# Mutating a nanobody against a DUF559 domain

The surface this nanobody covers is a largely helical patch of leucines and charged side chains on a DUF559 domain-containing protein from Sphingomonadales. Nothing here is measured: structures and outcomes alike are computer predictions.

Target: MPRDLSKARELRDNLSLPEGLLWRLLKGSPDGVHFRSQHPIGDYVLDFYCAKAKVAFEIDGIAHDMGDRPERDAARDAWLKGLGIEVVRIPATDVLKSPEDVAESIVRYCKR

Starting nanobody: EVQLVESGGGLVQAGGSLRLSCVASGIDVEDYYIAWYRQPPGNERDWVATIGGGKTEYADSVKGRFTVSRDNAKNTLYLQMNSLEPEDTATYYCWDYDSRIWGQGTLVTVSS

Predicted structure:
């Protein structure tokens, strides 16, 4: 079924390209699993967050500006773990190749 | 009905340039996520680039050499391919993520 075209346009200013592709599939609460995009928490913004499962899904960019990423990621992950939040990282290329497969896997992970 | 028609393929010497076109009907290229893929002879299709949401992403193997652009008035995507290498030899396809429609492809052959 065609996606909401105006929604795709609305998201382009706020989301990276793989994030936009994935959000189109997650925003409708697939299988009753609700996600938040660009979820602010503490000093951080999570790409996608499922509050019921307490899992954040972070889209790893395609080999772009990655200079200080390991240090930043470690501090954020430790802080989130203290709140009981798990971080799952997804390669952007997996989303670009098949956003439907990624969305299905994310939903299944949250229902475990 | 969504249709995508690729053109502009041909034979080119290594180091050369070529511009491919993908003319769309049934969708507006400015509102959709559309990818370029390529299938080298005897191999699986490989993701090349995606445009959508005002952003473009490229596979590492083509980054810096290939550029995606669009002409919304002509409802056409372009793939500008520079510094071509024999490894770029493939049939090139455009792909619409929503309708999941492939074009018929256009063959690019890069000779050494």
């Amino acid at each position: 079924m065609p996606r909401d075209l105006s929604k795709a346009r609305e998201l382009r200013d706020n989301l990276s390209l793989p994030e936009g592709l994935l959000w189109r599939l997650l925003k409708g609460s697939p299988d009753g699993v609700h996600f938040r995009s660009q979820h602010p928490i503490g000093d951080y913004v999570l790409d996608f967050y499922c509050a019921k499962a307490k899992v954040a899904f972070e889209i790893d960019g395609i080999a772009h500006d990655m200079g200080d990423r390991p240090e930043r990621d470690a501090a954020r992950d430790a802080w989130l773990k203290g709140l009981g939040i798990e971080v799952v990282r997804i390669p952007a290329t997996d989303v670009l190749k098949s956003p439907e497969d990624v969305a299905e896997s994310i939903v299944r992970y949250c229902k475990r | 009905e969504v249709q995508l028609v690729e053109s502009g393929g041909g034979l080119v010497q290594a180091g050369g340039s070529l511009r491919l076109s993908c003319v769309a009907s049934g969708i507006d290229v400015e509102d959709y996520y559309i990818a370029w893929y390529r299938q080298p002879p005897g191999n699986e299709r490989d993701w090349v680039a995606t445009i959508g949401g005002g952003k473009t992403e490229y596979a590492d193997s083509v980054k810096g050499r290939f550029t995606v652009s669009r002409d919304n008035a002509k409802n056409t995507l372009y793939l500008q391919m520079n510094s071509l290498e024999p490894e770029d030899t493939a049939t090139y396809y455009c792909w619409d993520y929503d309708s999941r429609i492939w074009g018929q492809g256009t063959l690019v052959t890069v000779s050494s």

Numbering runs sequentially along each chain, without an antibody scheme. All mutations are in the binder and are made on the running best, initially the starting nanobody. CDR1, CDR2 and CDR3 are its binding loops.

## Leucine in place of Gly53, glycine in place of Tyr97

Problem: Gly53 (CDR2) has no steady contact. Tyr97 (CDR3) rests on target Leu21 and Pro99 and hydrogen-bonds to Leu96's backbone. Does the predicted hold change?

Solution: Yes, it loosens greatly, and no reliable pose emerges. Glycine may leave that hydrophobic patch uncovered, though either mutation could be responsible.

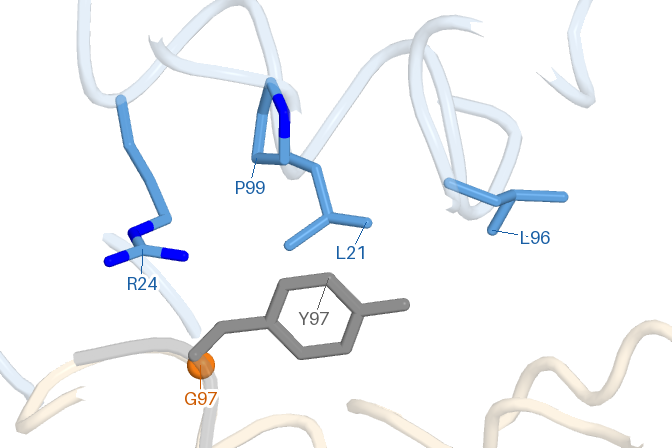
Glycine (orange) in place of Tyr97 (gray), overlaid on the earlier pose near target Leu21 and Pro99 (blue). Only one of the repeated predictions is pictured each time, with dashes for its possible hydrogen bonds; the discussion ignores those that don't recur across predictions.

## Tryptophan in place of Tyr32, threonine in place of Ile51, asparagine in place of Arg100

Problem: Tyr32 (CDR1) lacks steady contacts, Ile51 (CDR2) grazes target Leu17, and Arg100 (CDR3) salt-bridges target Glu100. Stronger, weaker or unchanged?

Solution: Much weaker, as predicted binding goes, with no dependable pose. Neutral asparagine cannot keep the salt bridge, which may contribute.

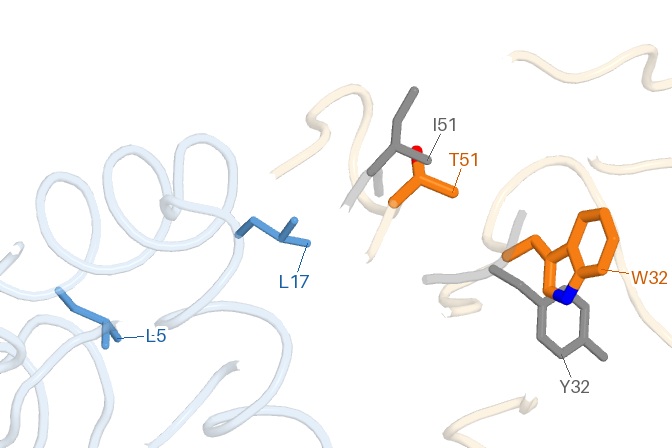
Tryptophan in place of Tyr32 and threonine in place of Ile51, with target Leu5 and Leu17.

## Glutamine in place of Asp28, proline in place of Tyr58

Problem: Neither Asp28 (CDR1) nor Tyr58 (CDR2) steadily touches the target. Does predicted binding go down?

Solution: No, it goes up, and this mutant becomes the running best. Neither new residue makes steady contact, and binder Glu57 leaves target Leu17, so contacts do not explain the gain.

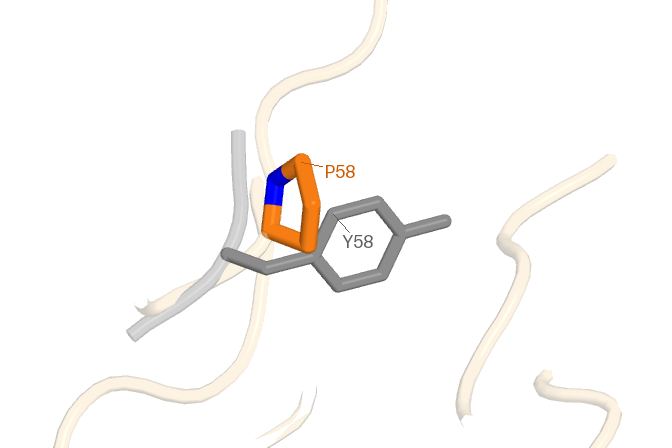
Proline in place of Tyr58, with no target residue near enough to draw.

## Aspartate in place of Glu30, proline in place of Gly52, serine in place of Tyr97

Problem: Glu30 (CDR1) now lacks steady contacts, Gly52 (CDR2) brushes target Leu17, and Tyr97 covers target Leu21 and Pro99. True or false: predicted binding stays about equal?

Solution: False; it is far worse, and the pose is uncertain. Serine offers little hydrophobic surface, and proline may distort CDR2.

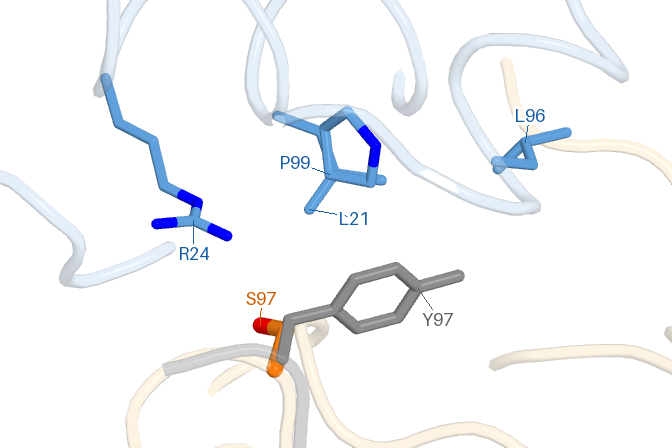
Serine in place of Tyr97, overlaid on the earlier pose near target Leu21 and Pro99.

## Asparagine in place of Asp31, serine in place of Gly53, leucine in place of Lys55

Problem: Asp31 (CDR1) salt-bridges target Arg9, and Gly53 skims target Arg12. Lys55 (CDR2) hydrogen-bonds to the backbone of target Arg12 and Leu15 and lies against Ser16 and Leu17. Is the modelled grip any different?

Solution: Yes, it is much poorer, without a trustworthy pose. Losing a charge pair and lysine's hydrogen-bonding tip could both matter.

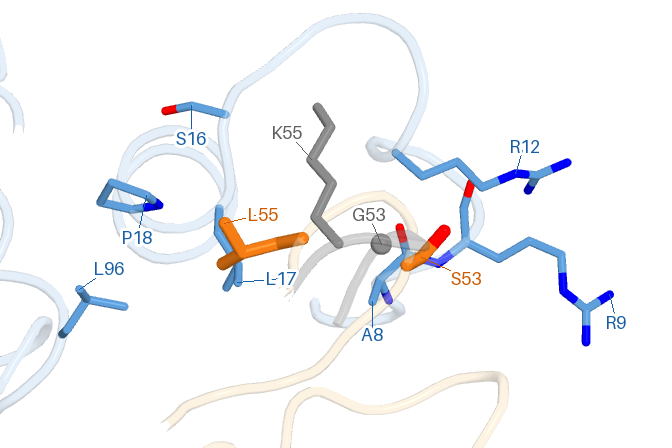
Leucine in place of Lys55 and serine in place of Gly53, overlaid on the earlier pose near target Arg12 and Leu17.

## Arginine in place of Tyr33, lysine in place of Gly52, tyrosine in place of Gly53

Problem: Tyr33 (CDR1) lies across target Leu17, Gly20 and Leu21; the glycines graze target Leu17 and Arg12. Which bin: stronger, weaker or unchanged?

Solution: Far weaker in the prediction, with no settled pose. Arginine probably suits the leucines poorly, and bulk may crowd CDR2.

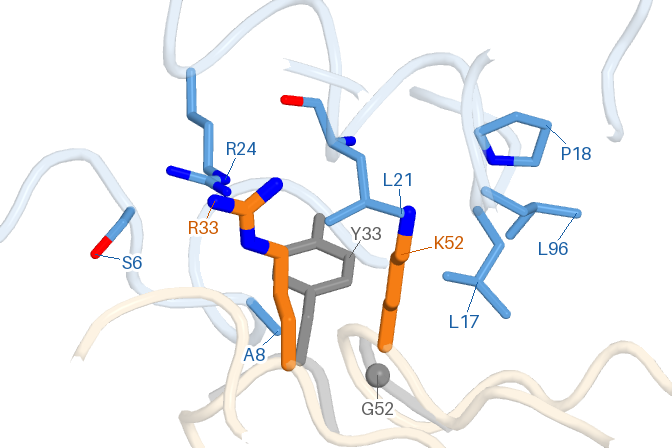
Arginine in place of Tyr33 and lysine in place of Gly52, overlaid on the earlier pose near target Leu17 and Leu21.

## Lysine in place of Glu57

Problem: Glu57 (CDR2) leans on target Ile62 and Leu96. Does computed binding fall?

Solution: Yes, steeply, leaving no reliable pose. This lone mutation suggests that positive charge is unwelcome here, though glutamate's hydrophobic contacts do not show why.

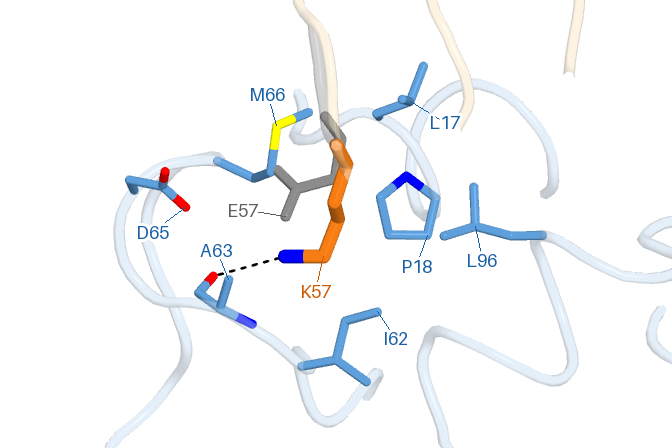
Lysine in place of Glu57, with target Ile62, Asp65 and Leu96.

## Isoleucine in place of Tyr32, leucine in place of Thr50, threonine in place of Asp98

Problem: Tyr32 lacks steady contacts, Thr50 (CDR2) meets target Leu17 and Leu96, and Asp98 (CDR3) salt-bridges target Arg24. True or false: the mutant is predicted to match the running best?

Solution: False; it fares far worse, with its placement unresolved. Leucine may be too large, and threonine forfeits the charge pair.

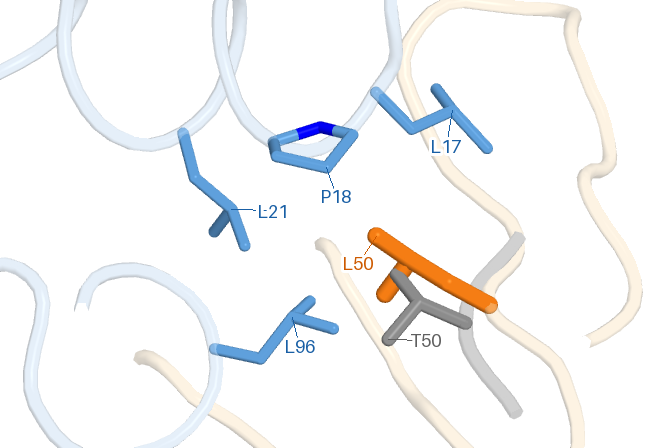
Leucine in place of Thr50, with target Leu17, Leu21 and Leu96.

## Asparagine in place of Gly54

Problem: Gly54 (CDR2) only brushes target Arg12. Does the predicted hold change?

Solution: Yes, it tightens, giving a new running best. Asn54 makes no steady contact, but the pose shifts: binder Gln28 and Asp31 meet target Arg3, and Glu30 salt-bridges it. The benefit seems indirect, perhaps through loop shape.

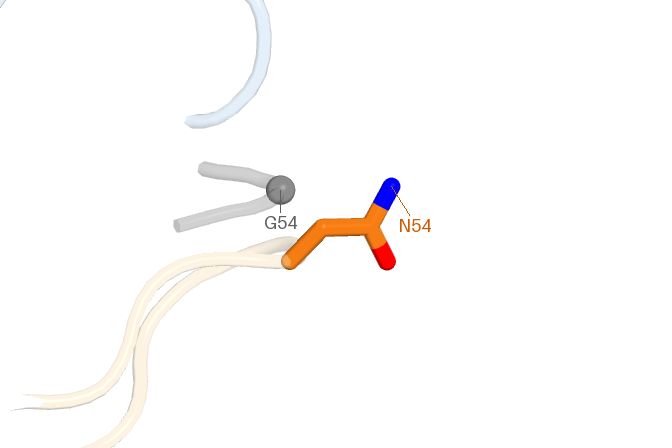
Asparagine in place of Gly54, with no target residue within drawing range.

## Arginine in place of Gly26, serine in place of Tyr33, tyrosine in place of Arg100

Problem: Gly26 (CDR1) grazes target Met1, Tyr33 spans target Leu11, Leu17, Gly20, Leu21 and Arg24, and Arg100 pairs with target Glu100. Stronger, weaker or unchanged?

Solution: Predicted binding is much weaker, and no clear pose forms. Removing both a broad ring and a salt bridge plausibly explains it.

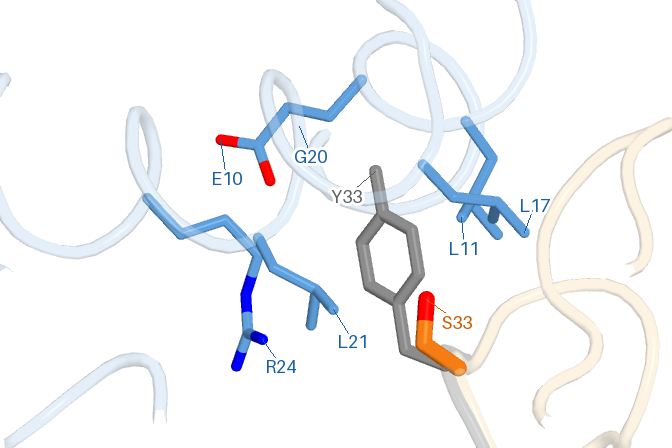
Serine in place of Tyr33, overlaid on the earlier pose near target Leu17, Gly20 and Leu21.

## Arginine in place of Lys55, glutamate in place of Asp98

Problem: Lys55 hydrogen-bonds to target Leu15's backbone and touches Leu17; Asp98 salt-bridges target Lys7 and Arg24. Does modelled binding go down?

Solution: Yes, it drops. Arg55 touches target Leu11 and Ser16 and bonds to the Asp13 and Leu15 backbone, but Glu98 has no steady partner. Gln28's packing and Asp31's salt bridge with target Arg3 also go. Both charges are preserved, so reach probably matters.

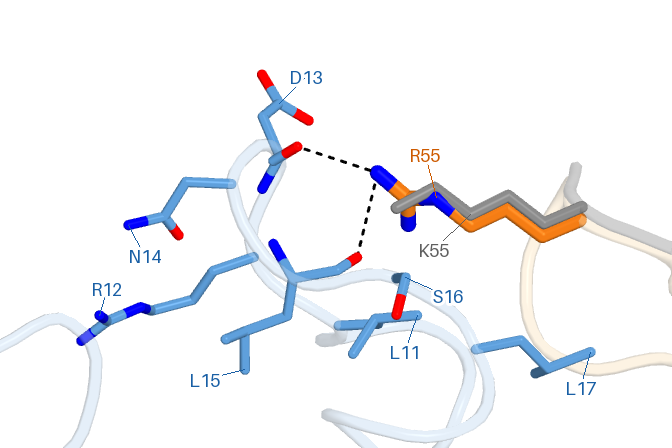
Arginine in place of Lys55, with target Leu11, Asp13, Leu15 and Ser16.

## Tyrosine in place of Gln28, valine in place of Lys55, tryptophan in place of Tyr97

Problem: Gln28 contacts target Met1 and Arg3, Lys55 bonds to target Leu15's backbone, and Tyr97 sits on target Leu21 and Pro99. True or false: predicted binding is about the same?

Solution: False; it is far worse, with no credible pose. Valine's side chain cannot hydrogen-bond, and tryptophan may be too bulky.

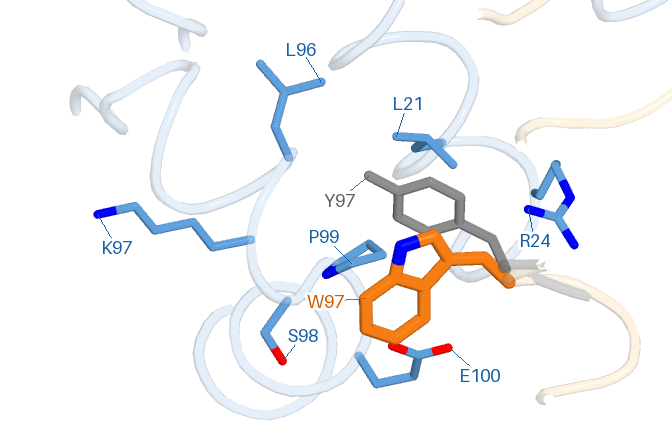
Tryptophan in place of Tyr97, overlaid on the earlier pose near target Leu21 and Pro99.

## Tryptophan in place of Asp31, threonine in place of Lys55

Problem: Asp31 salt-bridges target Arg3 and bonds to Asp4's backbone; Lys55 engages target Leu15 and Leu17. Does the computed grip differ?

Solution: Yes, it slackens greatly. Trp31 rests on target Pro2 and Ala8, Thr55 keeps only Leu17, and binder Gln28 and Glu30 lose their packing and salt bridge with Arg3. The new packing apparently cannot replace the polar bonds.

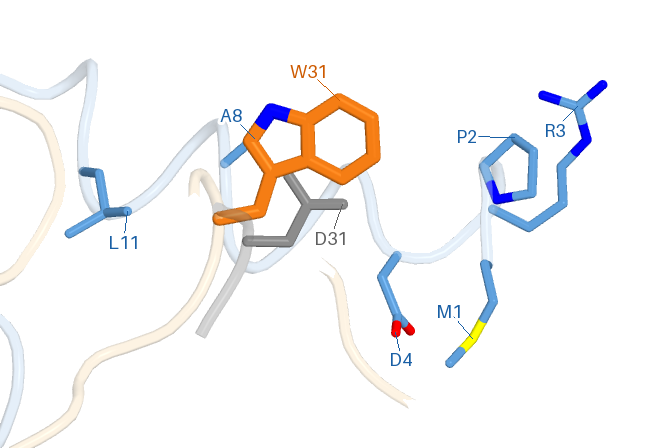
Tryptophan in place of Asp31, with target Pro2, Arg3 and Ala8.

## Proline in place of Glu30, alanine in place of Gly52, arginine in place of Tyr97

Problem: Glu30 pairs with target Arg3, Gly52 skims target Leu11 and Leu17, and Tyr97 covers target Leu21 and Pro99. Stronger, weaker or unchanged?

Solution: Far weaker in the model, with the pose undetermined. One possible cause is positive charge on a hydrophobic patch beside target Arg24.

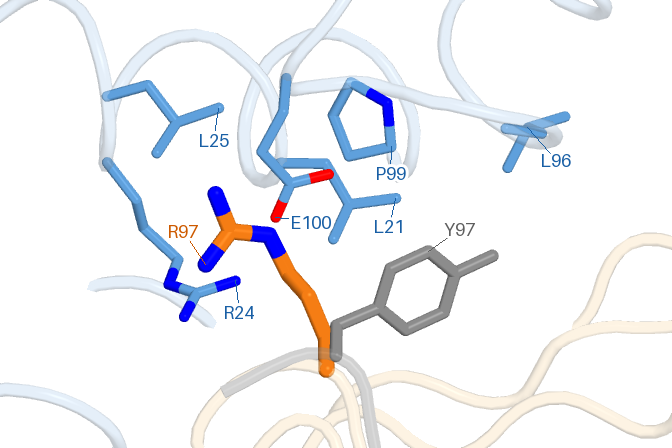
Arginine in place of Tyr97, overlaid on the earlier pose near target Leu21, Arg24 and Pro99.

## Aspartate in place of Thr56

Problem: Thr56 (CDR2) just brushes target Leu17. Does predicted binding decline?

Solution: Yes, it drops. Asp56 still grazes Leu17, and binder Lys55 gains a hydrogen bond to target Asn14, but Gln28, Glu30 and Asp31 lose contacts with target Arg3. The cost seems to arise away from the mutation.

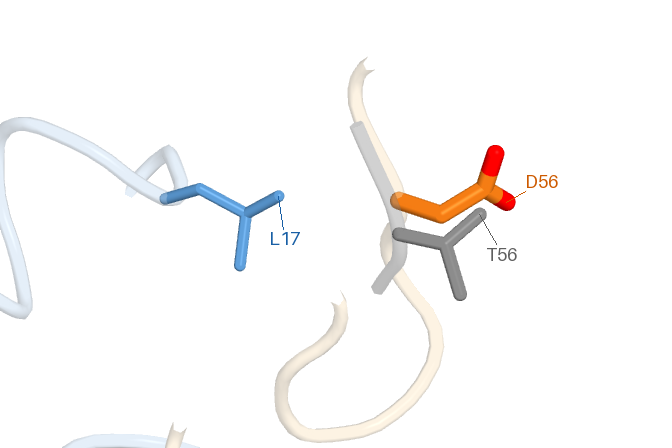
Aspartate in place of Thr56, with target Leu17.

## Alanine in place of Gly26, leucine in place of Pro58, leucine in place of Tyr97

Problem: Gly26 grazes target Met1, and Pro58 lacks steady contacts. Tyr97 covers target Leu21 and Pro99 and bonds to Leu96's backbone. True or false: predicted binding is about equal?

Solution: False; it improves, and this mutant becomes the running best. Leu97 gives up the hydrogen bond but nestles among target Leu21, Arg24, Leu25 and Pro99. Binder Thr50 trades target Leu96 for Leu21, Glu57 gains Leu17, and Trp95 reaches Pro99. Leu97's hydrophobic fit is a plausible cause, although Ala26 and Leu58, without steady contacts, could help indirectly.

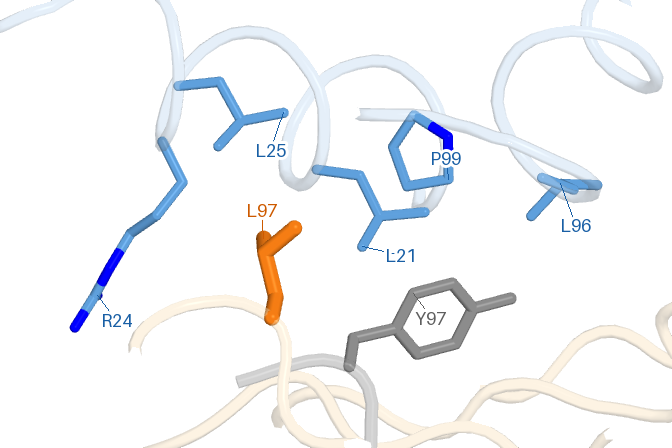
Leucine in place of Tyr97, with target Leu21, Arg24, Leu25 and Pro99.

## Leucine in place of Thr50, phenylalanine in place of Glu57, histidine in place of Arg100

Problem: Thr50 touches target Leu17 and Leu21, Glu57 meets target Leu17, Ile62 and Leu96, and Arg100 salt-bridges target Glu100. Does the expected hold change?

Solution: Yes, it weakens sharply, with no dependable pose. Larger side chains may crowd Leu17, and mostly neutral histidine pairs poorly with glutamate.

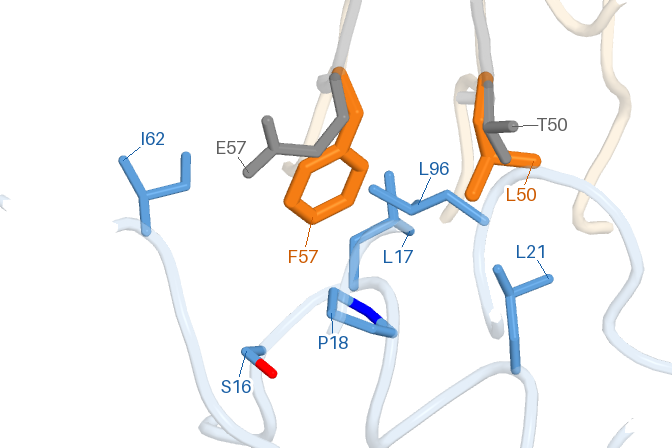
Phenylalanine in place of Glu57 and leucine in place of Thr50, overlaid on the earlier pose near target Leu17, Ile62 and Leu96.

## What this target wants

The overall best carries Ala26, Gln28, Asn54, Leu58 and Leu97. It has a confidently modelled interface and is predicted to bind far better than the starting nanobody.

Final nanobody: EVQLVESGGGLVQAGGSLRLSCVASAIQVEDYYIAWYRQPPGNERDWVATIGGNKTELADSVKGRFTVSRDNAKNTLYLQMNSLEPEDTATYYCWDLDSRIWGQGTLVTVSS

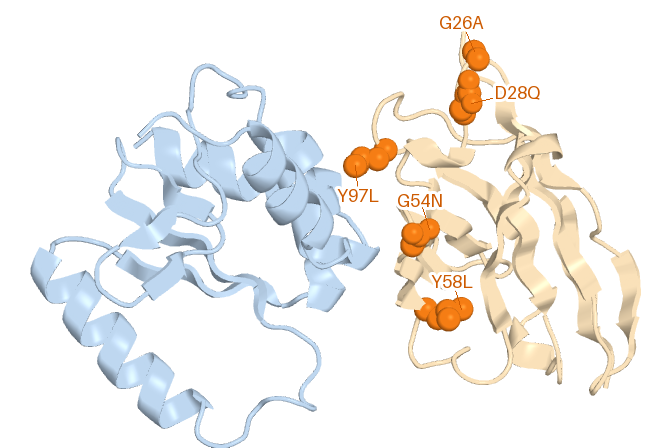
The final complex, target pale blue and binder pale orange, with side chains that differ from the start as orange spheres.

The predictions favor close packing over target Leu17, Leu21, Leu25 and Pro99, from a ring at binder position 33, a compact threonine at 50 and a medium-sized hydrophobe at 97. Binder Trp47 and Glu57 cover target Leu96, Trp95 meets Pro99, and Tyr37 bonds to target Lys97's backbone.

Around this core, they favor binder Lys55 for the backbone of target Asp13 and Leu15, Asp98 for target Arg24, and Arg100 for target Glu100. Contacts with target Arg3 track several outcomes but are not among the final design's main contacts.

They disfavor lysine at binder position 57 and aspartate at 56, each tested alone. On evidence from combined mutations only, they also disfavor replacing Tyr33, Gly52, Gly53 or the three charged anchors, enlarging Thr50, and putting tiny, charged or very bulky side chains at 97.